A nanobody against CheW, substitution by substitution

The starting design was a 115-residue nanobody modelled against a largely hydrophobic patch of loops and strands on CheW, a bacterial chemotaxis protein. All structures and binding outcomes here were computed, not measured.

Target sequence: MGEMKVFGIDESTTQSIKEEERVIAFMLNDELIGINIKNVTKITKKLDISPVPKTPEYIIGVMNLRGNIVPVVNLKKMLDLPKSDTIDQEYILIIDTEIGNIGLMIDKVVGAITIENEEILPAPINSIGIDTKYVIGVIITDQEEKEHSKRNLLILLDTDKLFNKKEIQENQE

Starting nanobody: QLQLVESGGGLVQAGGSMRLSCAASRNIRYLVLGWHRQAPGKQRELVAKIFFGFTDYADSVKGRFTISRDNTKNTVYLQMNSLKVEDTAVYYCAAYELYSDRDYWGQGTQVTVSS

A model of the two together, with the target as the first chain:
């Protein structure tokens, strides 16, 4: 009796949990960006980044993650966002992608939020400054997230589209 | 310590295609890999580079050339499409190794594009 109540998760509870997603929210300039937490491996300080000369333009350097070399990329440059001349980017968001672990240089970590899938709206045409093919959708933010963004929106990135083999890889014969 | 051997060069007519290959003597996973070229009387110039799947291209070859790699074969490729006479050069495979801070170069392969 008590074990059923303590350990029981009924179908309505399970169905409610299935319709929710958690995202890590962070800033790029004045934009509030989200990435599904399932894809986030770690948040760390950039002090662990070693510059590597001769790398492609987007690459800031590499870091050692438990014996593996992980490339760190300039996410603003990849998303074609303006440079910020005064922001000290102290944090790297490590994500798991189709091409392996990638570190994302970000301006500020805001936190984790829970969203319902029904809250995700289509990205507005020509109004978010990021190519919509890299965007899952947008979420209208509440007052707490609003303090971090001019647009009253959270832009949910599609990291599978941004870092897939077809978008950044070569034809092979 | 690291040997790079280019192959696939030769003569091709303008508008044609050619693929260059570069075999490395050991694992290429953590290398910054690239192709450079040197036309007669000119300085060696970067054509393309690749690191972890991220690529950069010289403006003169964007949209026509594609760099790629196969880590299981320790091989880097350069697919060259819509070739122009101006692409005539000796093409060199290059690698930069972070841990040793060393550059490595292949011997080069001649590509000649005839009109």
């Amino acid at each position: 009796m008590g074990e059923m109540k303590v350990f029981g998760i009924d179908e309505s509870t399970t169905q409610s949990i299935k319709e929710e997603e958690r995202v890590i929210a962070f800033m790029l300039n004045d934009e509030l960006i989200g990435i599904n937490i399932k894809n986030v491996t770690k948040i760390t300080k950039k002090l662990d980044i070693s510059p590597v000369p001769k790398t492609p333009e987007y690459i800031i350097g590499v870091m050692n993650l438990r014996g593996n070399i992980v490339p760190v990329v300039n996410l603003k440059k990849m998303l074609d966002l303006p440079k910020s001349d005064t922001i000290d980017q102290e944090y790297i968001l490590i994500i798991d992608t189709e091409i392996g672990n990638i570190g994302l240089m970000i301006d500020k970590v805001v936190g984790a939020i829970t969203i319902e899938n029904e809250e995700i709206l289509p990205a507005p045409i020509n109004s978010i400054g990021i190519d919509t093919k890299y965007v899952i959708g947008v979420i209208i933010t509440d007052q707490e997230e609003k303090e971090h963004s001019k647009r009253n929106l959270l832009i949910l990135l599609d990291t599978d589209k941004l870092f897939n083999k077809k978008e950044i890889q070569e034809n092979q014969e | 310590q690291l040997q790079l051997v280019e192959s696939g060069g030769g003569l091709v007519q303008a508008g044609g295609s050619m693929r260059l290959s570069c075999a490395a003597s050991r694992n290429i996973r953590y290398l910054v890999l690239g192709w450079h070229r040197q036309a007669p009387g000119k300085q060696r110039e970067l054509v393309a580079k690749i690191f972890f799947g991220f690529t950069d291209y010289a403006d003169s070859v964007k949209g026509r050339f594609t760099i790629s790699r196969d880590n299981t074969k320790n091989t880097v490729y350069l697919q060259m499409n819509s070739l122009k006479v101006e692409d005539t050069a000796v093409y060199y495979c290059a690698a930069y190794e972070l841990y040793s801070d060393r550059d490595y170069w292949g011997q080069g392969t001649q590509v000649t594009v005839s009109s």

Residues are numbered sequentially along each chain, without an antibody scheme. Of the nanobody's three binding loops, CDR2 made the most contact: F51 lay against target T55, P56, I59 and V62, F52 against I69 and P71, and F54 in a hydrophobic hollow including I59, I99, I102 and F163. In CDR3, Y96 rested on target P53 and K54, while D103 formed a salt bridge with that lysine. CDR1 added Y30 and V32. Each step began from the best design so far, called the template.

The first step, F54M/D56K/Y96Q/L98W, greatly weakened predicted binding. All four nanobody positions had touched the target, and the swaps removed aromatic rings from both the hollow and the target's P53 and K54. The variant could not be placed reliably, so no single substitution could be blamed.

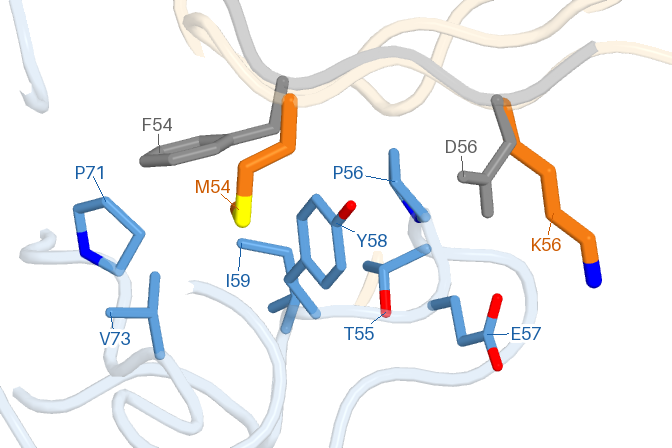
F54M/D56K laid onto the template's pose near target P56, E57 and I59, with old side chains gray, new ones orange and target residues blue. Each close-up shows one of several predicted models, with close polar atoms joined by dashes; only those that persist from model to model count as bonds in the text.

The R29G/Y30D/L31F/Y99L variant was predicted to lose much of its affinity. Nanobody Y30 in CDR1 and Y99 in CDR3 had both leaned on target I69, whereas R29 and L31 had no steady partner. Aspartate is a poor match for isoleucine, but with no dependable model of the complex, that explanation stayed a guess.

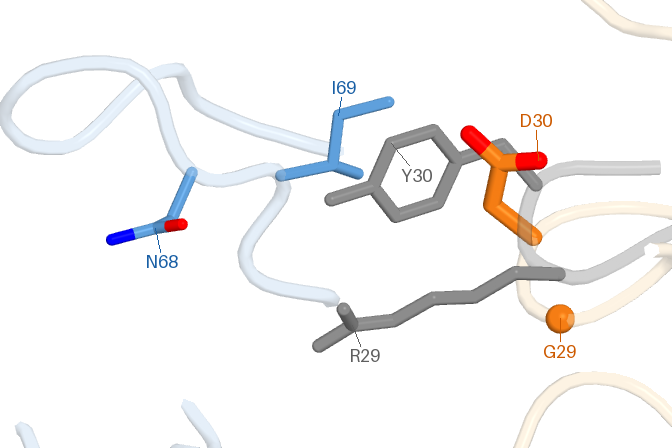
Y30D/R29G beside target N68 and I69.

R29G/L31D/L98I/D103E likely disfavored complex formation, by a wide computed margin. In CDR3, L98 had touched target V52 and D103 had paired with target K54. Their replacements were conservative, while the CDR1 changes were more drastic and might have altered that loop's shape. No trustworthy pose emerged to settle the matter.

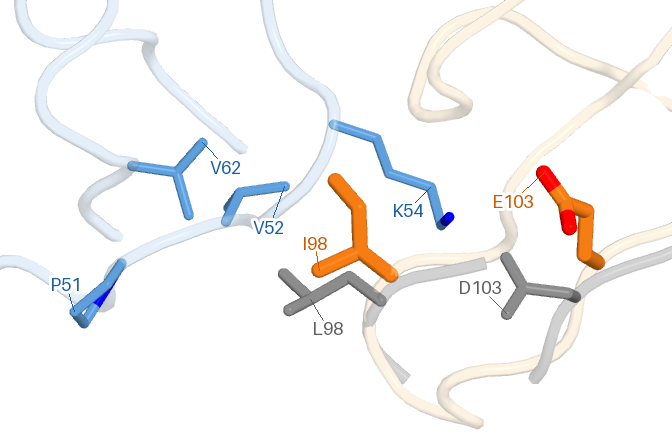
L98I/D103E with target P51, V52, K54 and V62.

For F54L/D103E, the predicted verdict was a much improved binder, and it became the template. The nanobody shifted, and its smaller L54 kept target I59, I99, I102 and F163, gave up P56, V73 and M78, and reached Y58 and P71. Nanobody E103, one carbon longer than aspartate, preserved the salt bridge to target K54.

Elsewhere, nanobody T55 gained a backbone hydrogen bond to target Y58, framework R19 and Y77 met target I168, and nanobody D56 no longer sat near the like charge of target E57. Nanobody K49 lost its hydrogen bond to the target's K54 backbone, and nanobody F51 left target P56. Leucine and glutamate may together have allowed a more comfortable fit, though their contributions were not separated.

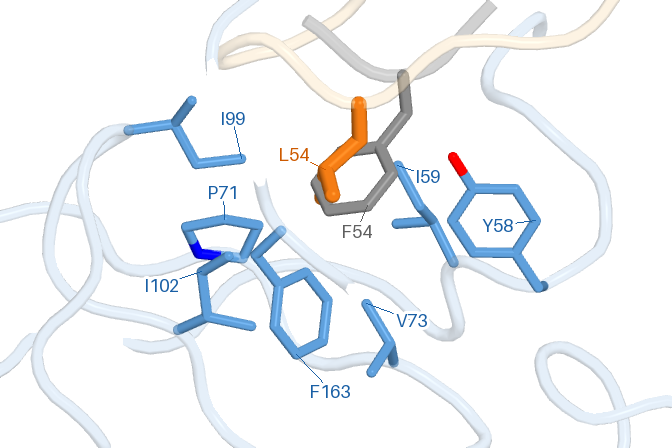
F54L among target Y58, I59, P71, V73, I99, I102 and F163.

In the R29G/D101R variant, the modelled bond with the target was weaker than in the template. Neither position, one in CDR1 and one in CDR3, held a steady contact before or after, and nanobody K49 even regained its hydrogen bond to target K54. The contacts did not explain the loss.

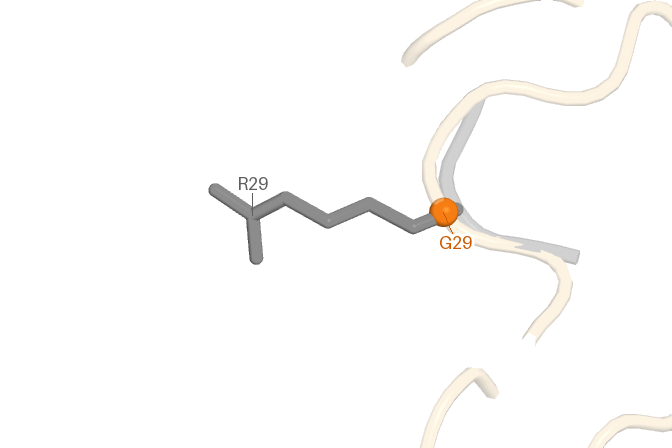
R29G, with no target residue near enough to draw.

The predicted affinity class for L31D/E97D was essentially unaltered, and the template stayed. These CDR1 and CDR3 side chains had no lasting contact with CheW in either form, which may be why the swaps were tolerated. The hydrogen bond from nanobody K49 to target K54 returned here too, without evident benefit.

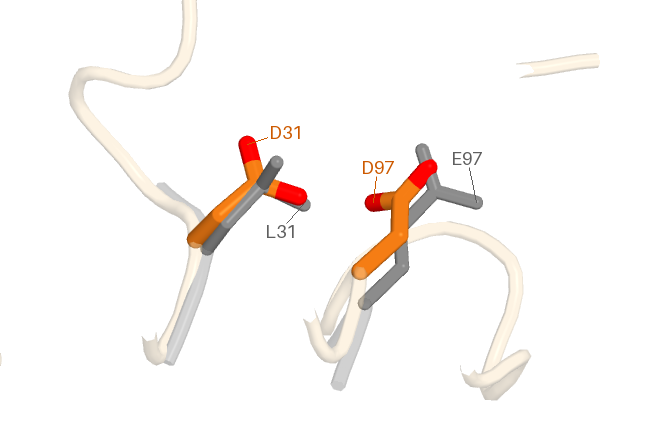
L31D/E97D, with no target residue within drawing distance.

What L54F/Y96F did to predicted binding was weaken it sharply. The restored phenylalanine in CDR2 kept all of leucine's partners and added target V73 and M78, but contacts fell away around it. Nanobody F51 and F96 both lost target V52, F52 lost target I69, and R19 lost target I168. The bulkier ring may have filled the hollow at its neighbors' expense, although removing the hydroxyl of Y96 could also have mattered.

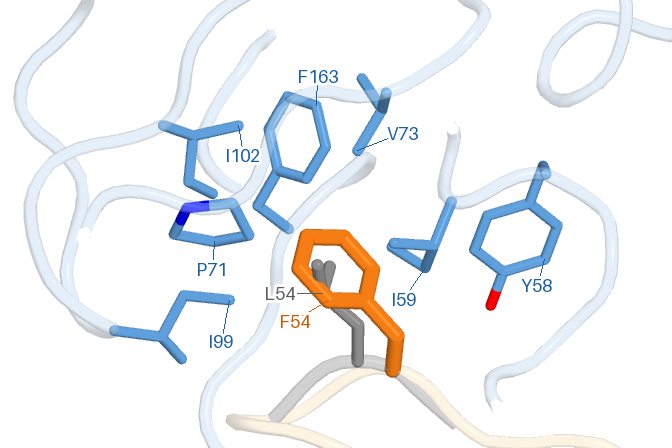
L54F surrounded by target Y58, I59, P71, V73, I99, I102 and F163.

The Y30R/F52W/G53Q/T55N variant was expected to lose a great deal of affinity. The nanobody adopted a different pose, in which its R30 had no steady partner. Its W52 only grazed target T141 and N152, where F52 had covered I69 and P71, and Q53 brushed target T141 to Q143. Nanobody position 55 traded its backbone hydrogen bond with target Y58 for one with T114. Perhaps the enlarged CDR2 no longer fitted the original patch.

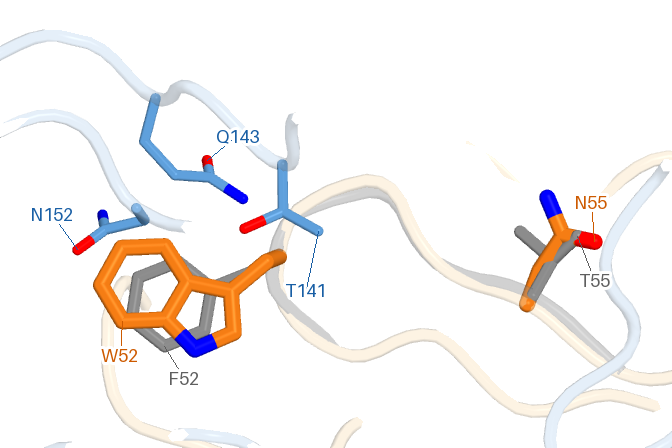
F52W/T55N near target T141, Q143 and N152, with the old binder laid onto the new pose.

L54F/Y96F/L98P/R102K likely disfavored complex formation, and strongly so in the prediction. It repeated a pair that had already fared badly, and put a backbone-restricting proline where CDR3's L98 had touched target V52. Nanobody R102 had made no steady contact. No credible pose was found, leaving the effect of the added swaps unknown.

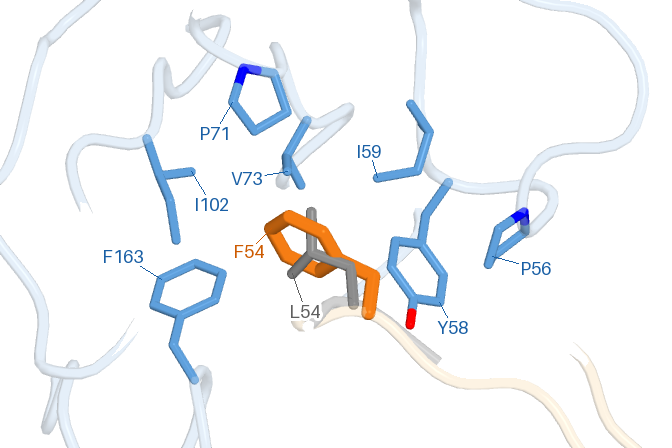
L54F with target P56, Y58, I59, P71, V73, I102 and F163.

The computed verdict on V32R/L54I/T55Y/D56M was a severely impaired binder. Nanobody V32 had sat against target K54 and T55, so arginine would bring bulk and positive charge beside a lysine. The other swaps changed CDR2 residues that had met the hollow, target Y58 and target P56. The variant had no reliable placement, and any of them could have contributed.

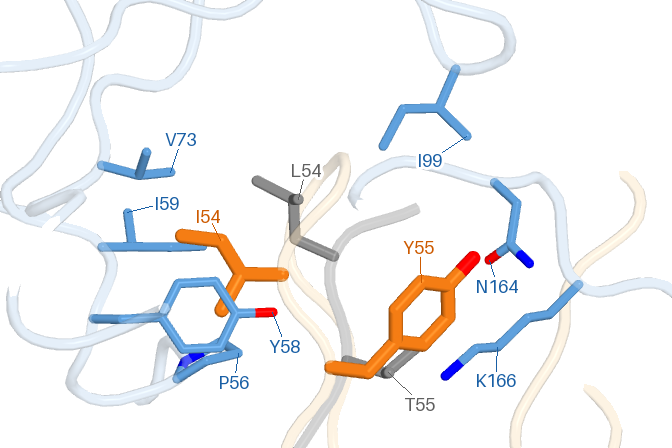
L54I/T55Y laid onto the template's pose near target P56, Y58, I59 and I99.

In the Y30N/L31D/K49V/E97D variant, the predicted bond with CheW was stronger than in the template, and all four substitutions were carried forward. In CDR2, K49 had touched target T55 and P56 and hydrogen-bonded to the T55 backbone; V49 kept only P56, a suitable nonpolar partner. In CDR1, N30 scarcely reached target I69, where tyrosine had rested. The pose shifted, separating nanobody R19 from target I168 and nanobody L98 from target V52.

Nanobody D31 and D97 still made no steady contact. Since that pair had been neutral alone, the gain probably involved Y30N, K49V or both. The contacts, mostly losses, did not account for it, though valine may have avoided the cost of partly burying a charge near target K54.

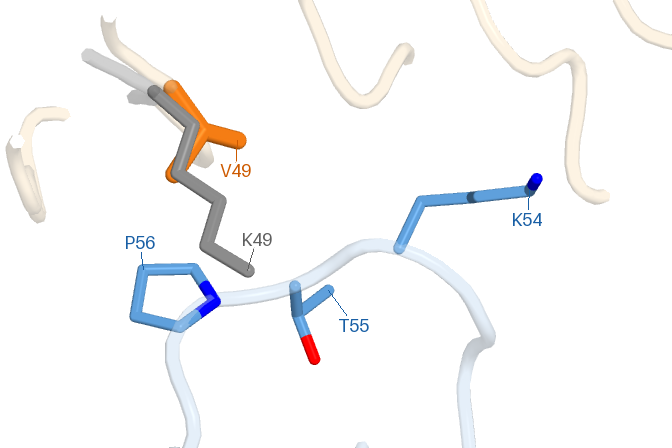
K49V beside target K54, T55 and P56.

For F51V/Y57F, the predicted affinity class was heavily compromised. In CDR2, F51 had spanned target V52, T55, I59 and V62, but valine only skimmed T55 and I59. As the nanobody shifted, its V32 and Y96 lost target K54, and new contacts from L98 to target V52 and Y99 to target I69 did not compensate. Nanobody position 57 had no steady contact either way, making the missing ring at 51 the likelier cause.

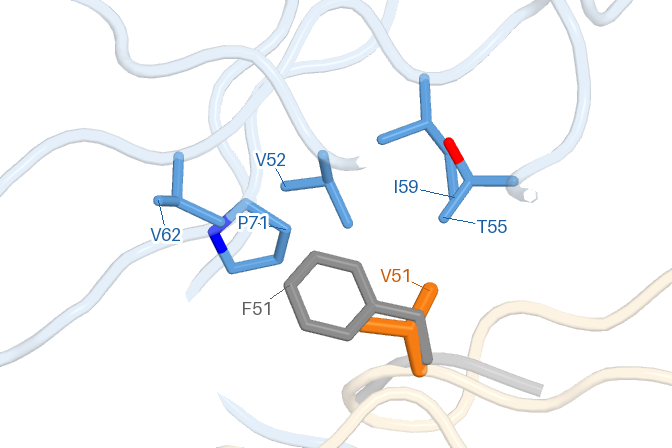
F51V among target V52, T55, I59, V62 and P71.

What V49Y/F52Y/D56V/Y96W did to modelled binding was weaken it greatly. Nanobody V49 and D56 had both touched target P56, F52 had covered target I69 and P71, and Y96 had lain along target V52 to K54. Three replacements were larger, and one brought a hydroxyl to the nonpolar I69 and P71 surface. Crowding was plausible, but there was no convincing pose to confirm it.

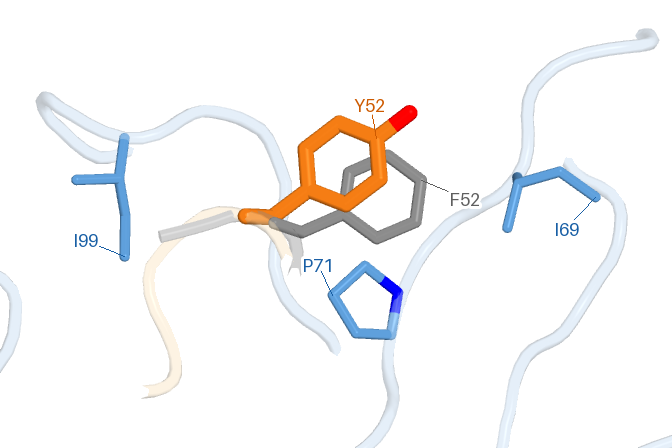
F52Y laid onto the template's pose beside target I69, P71 and I99.

The D56I/Y96L variant was predicted to suffer a large loss of affinity. It replaced the CDR2 aspartate next to target P56 and the CDR3 ring along target V52, P53 and K54, and the complex could no longer be modelled with confidence. Branched hydrophobic side chains apparently could not stand in for at least one of these residues.

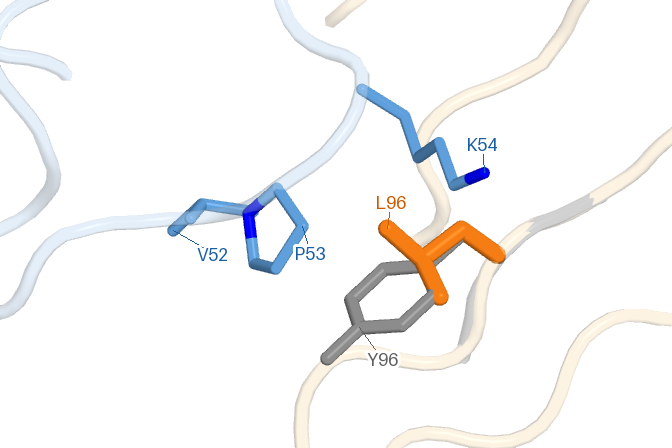
Y96L laid onto the template's pose beside target V52, P53 and K54.

F51G/F52W/D56S/Y96W likely disfavored complex formation, with a steep predicted decline. Glycine removed the nanobody ring that had reached target I59 and V62, serine shortened a contact residue beside target P56, and tryptophans enlarged two other interface aromatics. No firm pose resulted, so the individual effects remained unresolved.

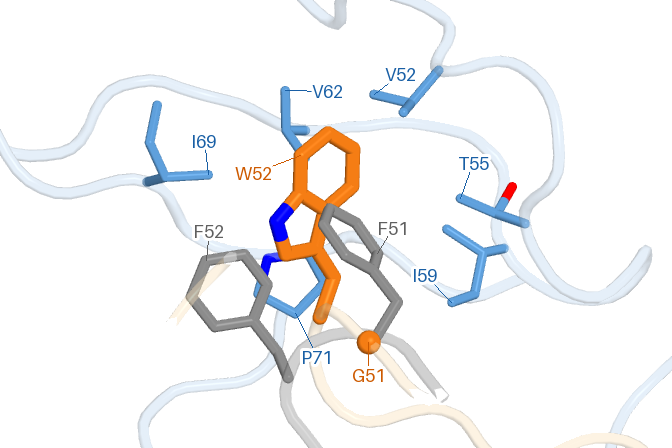
F52W/F51G laid onto the template's pose near target V52, T55, I59, V62, I69 and P71.

The best design overall carried Y30N/L31D/K49V/F54L/E97D/D103E, from the fourth and eleventh steps. It was predicted to bind far better than the start, with a confidently modelled interface.

Final nanobody: QLQLVESGGGLVQAGGSMRLSCAASRNIRNDVLGWHRQAPGKQRELVAVIFFGLTDYADSVKGRFTISRDNTKNTVYLQMNSLKVEDTAVYYCAAYDLYSDREYWGQGTQVTVSS

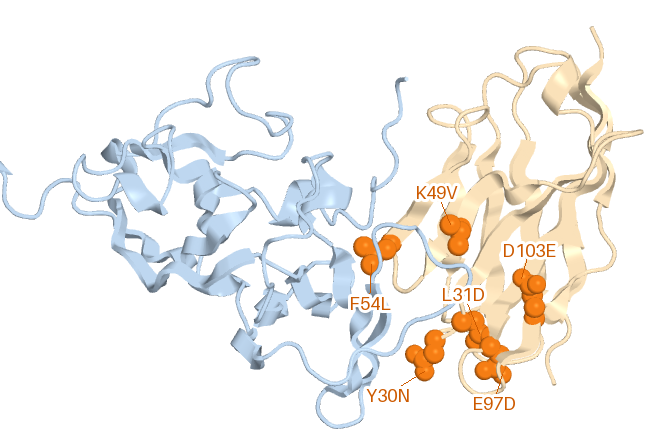
The final complex, with CheW pale blue, the nanobody pale orange and side chains that differ from the start as orange spheres.

On this face of CheW, the predictions favored a hydrophobic CDR2 with well-matched side chain sizes: phenylalanine at 51 over target V52, T55, I59 and V62, phenylalanine at 52 on target I69 and P71, and leucine at 54 among target Y58, I59, P71, I99 and F163. Around that core, the favored nanobody had a small nonpolar V49 and an aspartate at 56 beside target P56, plus a backbone hydrogen bond from its T55 to target Y58. It met target K54 with a compact V32, an aromatic Y96 and an acidic E103.

The predictions disfavored variants that shrank nanobody F51, enlarged F52, restored phenylalanine at 54, or replaced D56 or Y96. Those substitutions always came with others, so each is a caution more than a rule. Extra contacts alone were a poor guide, as both predicted gains came in variants with smaller side chains in CDR2 that kept F51, F52 and the salt bridge to target K54.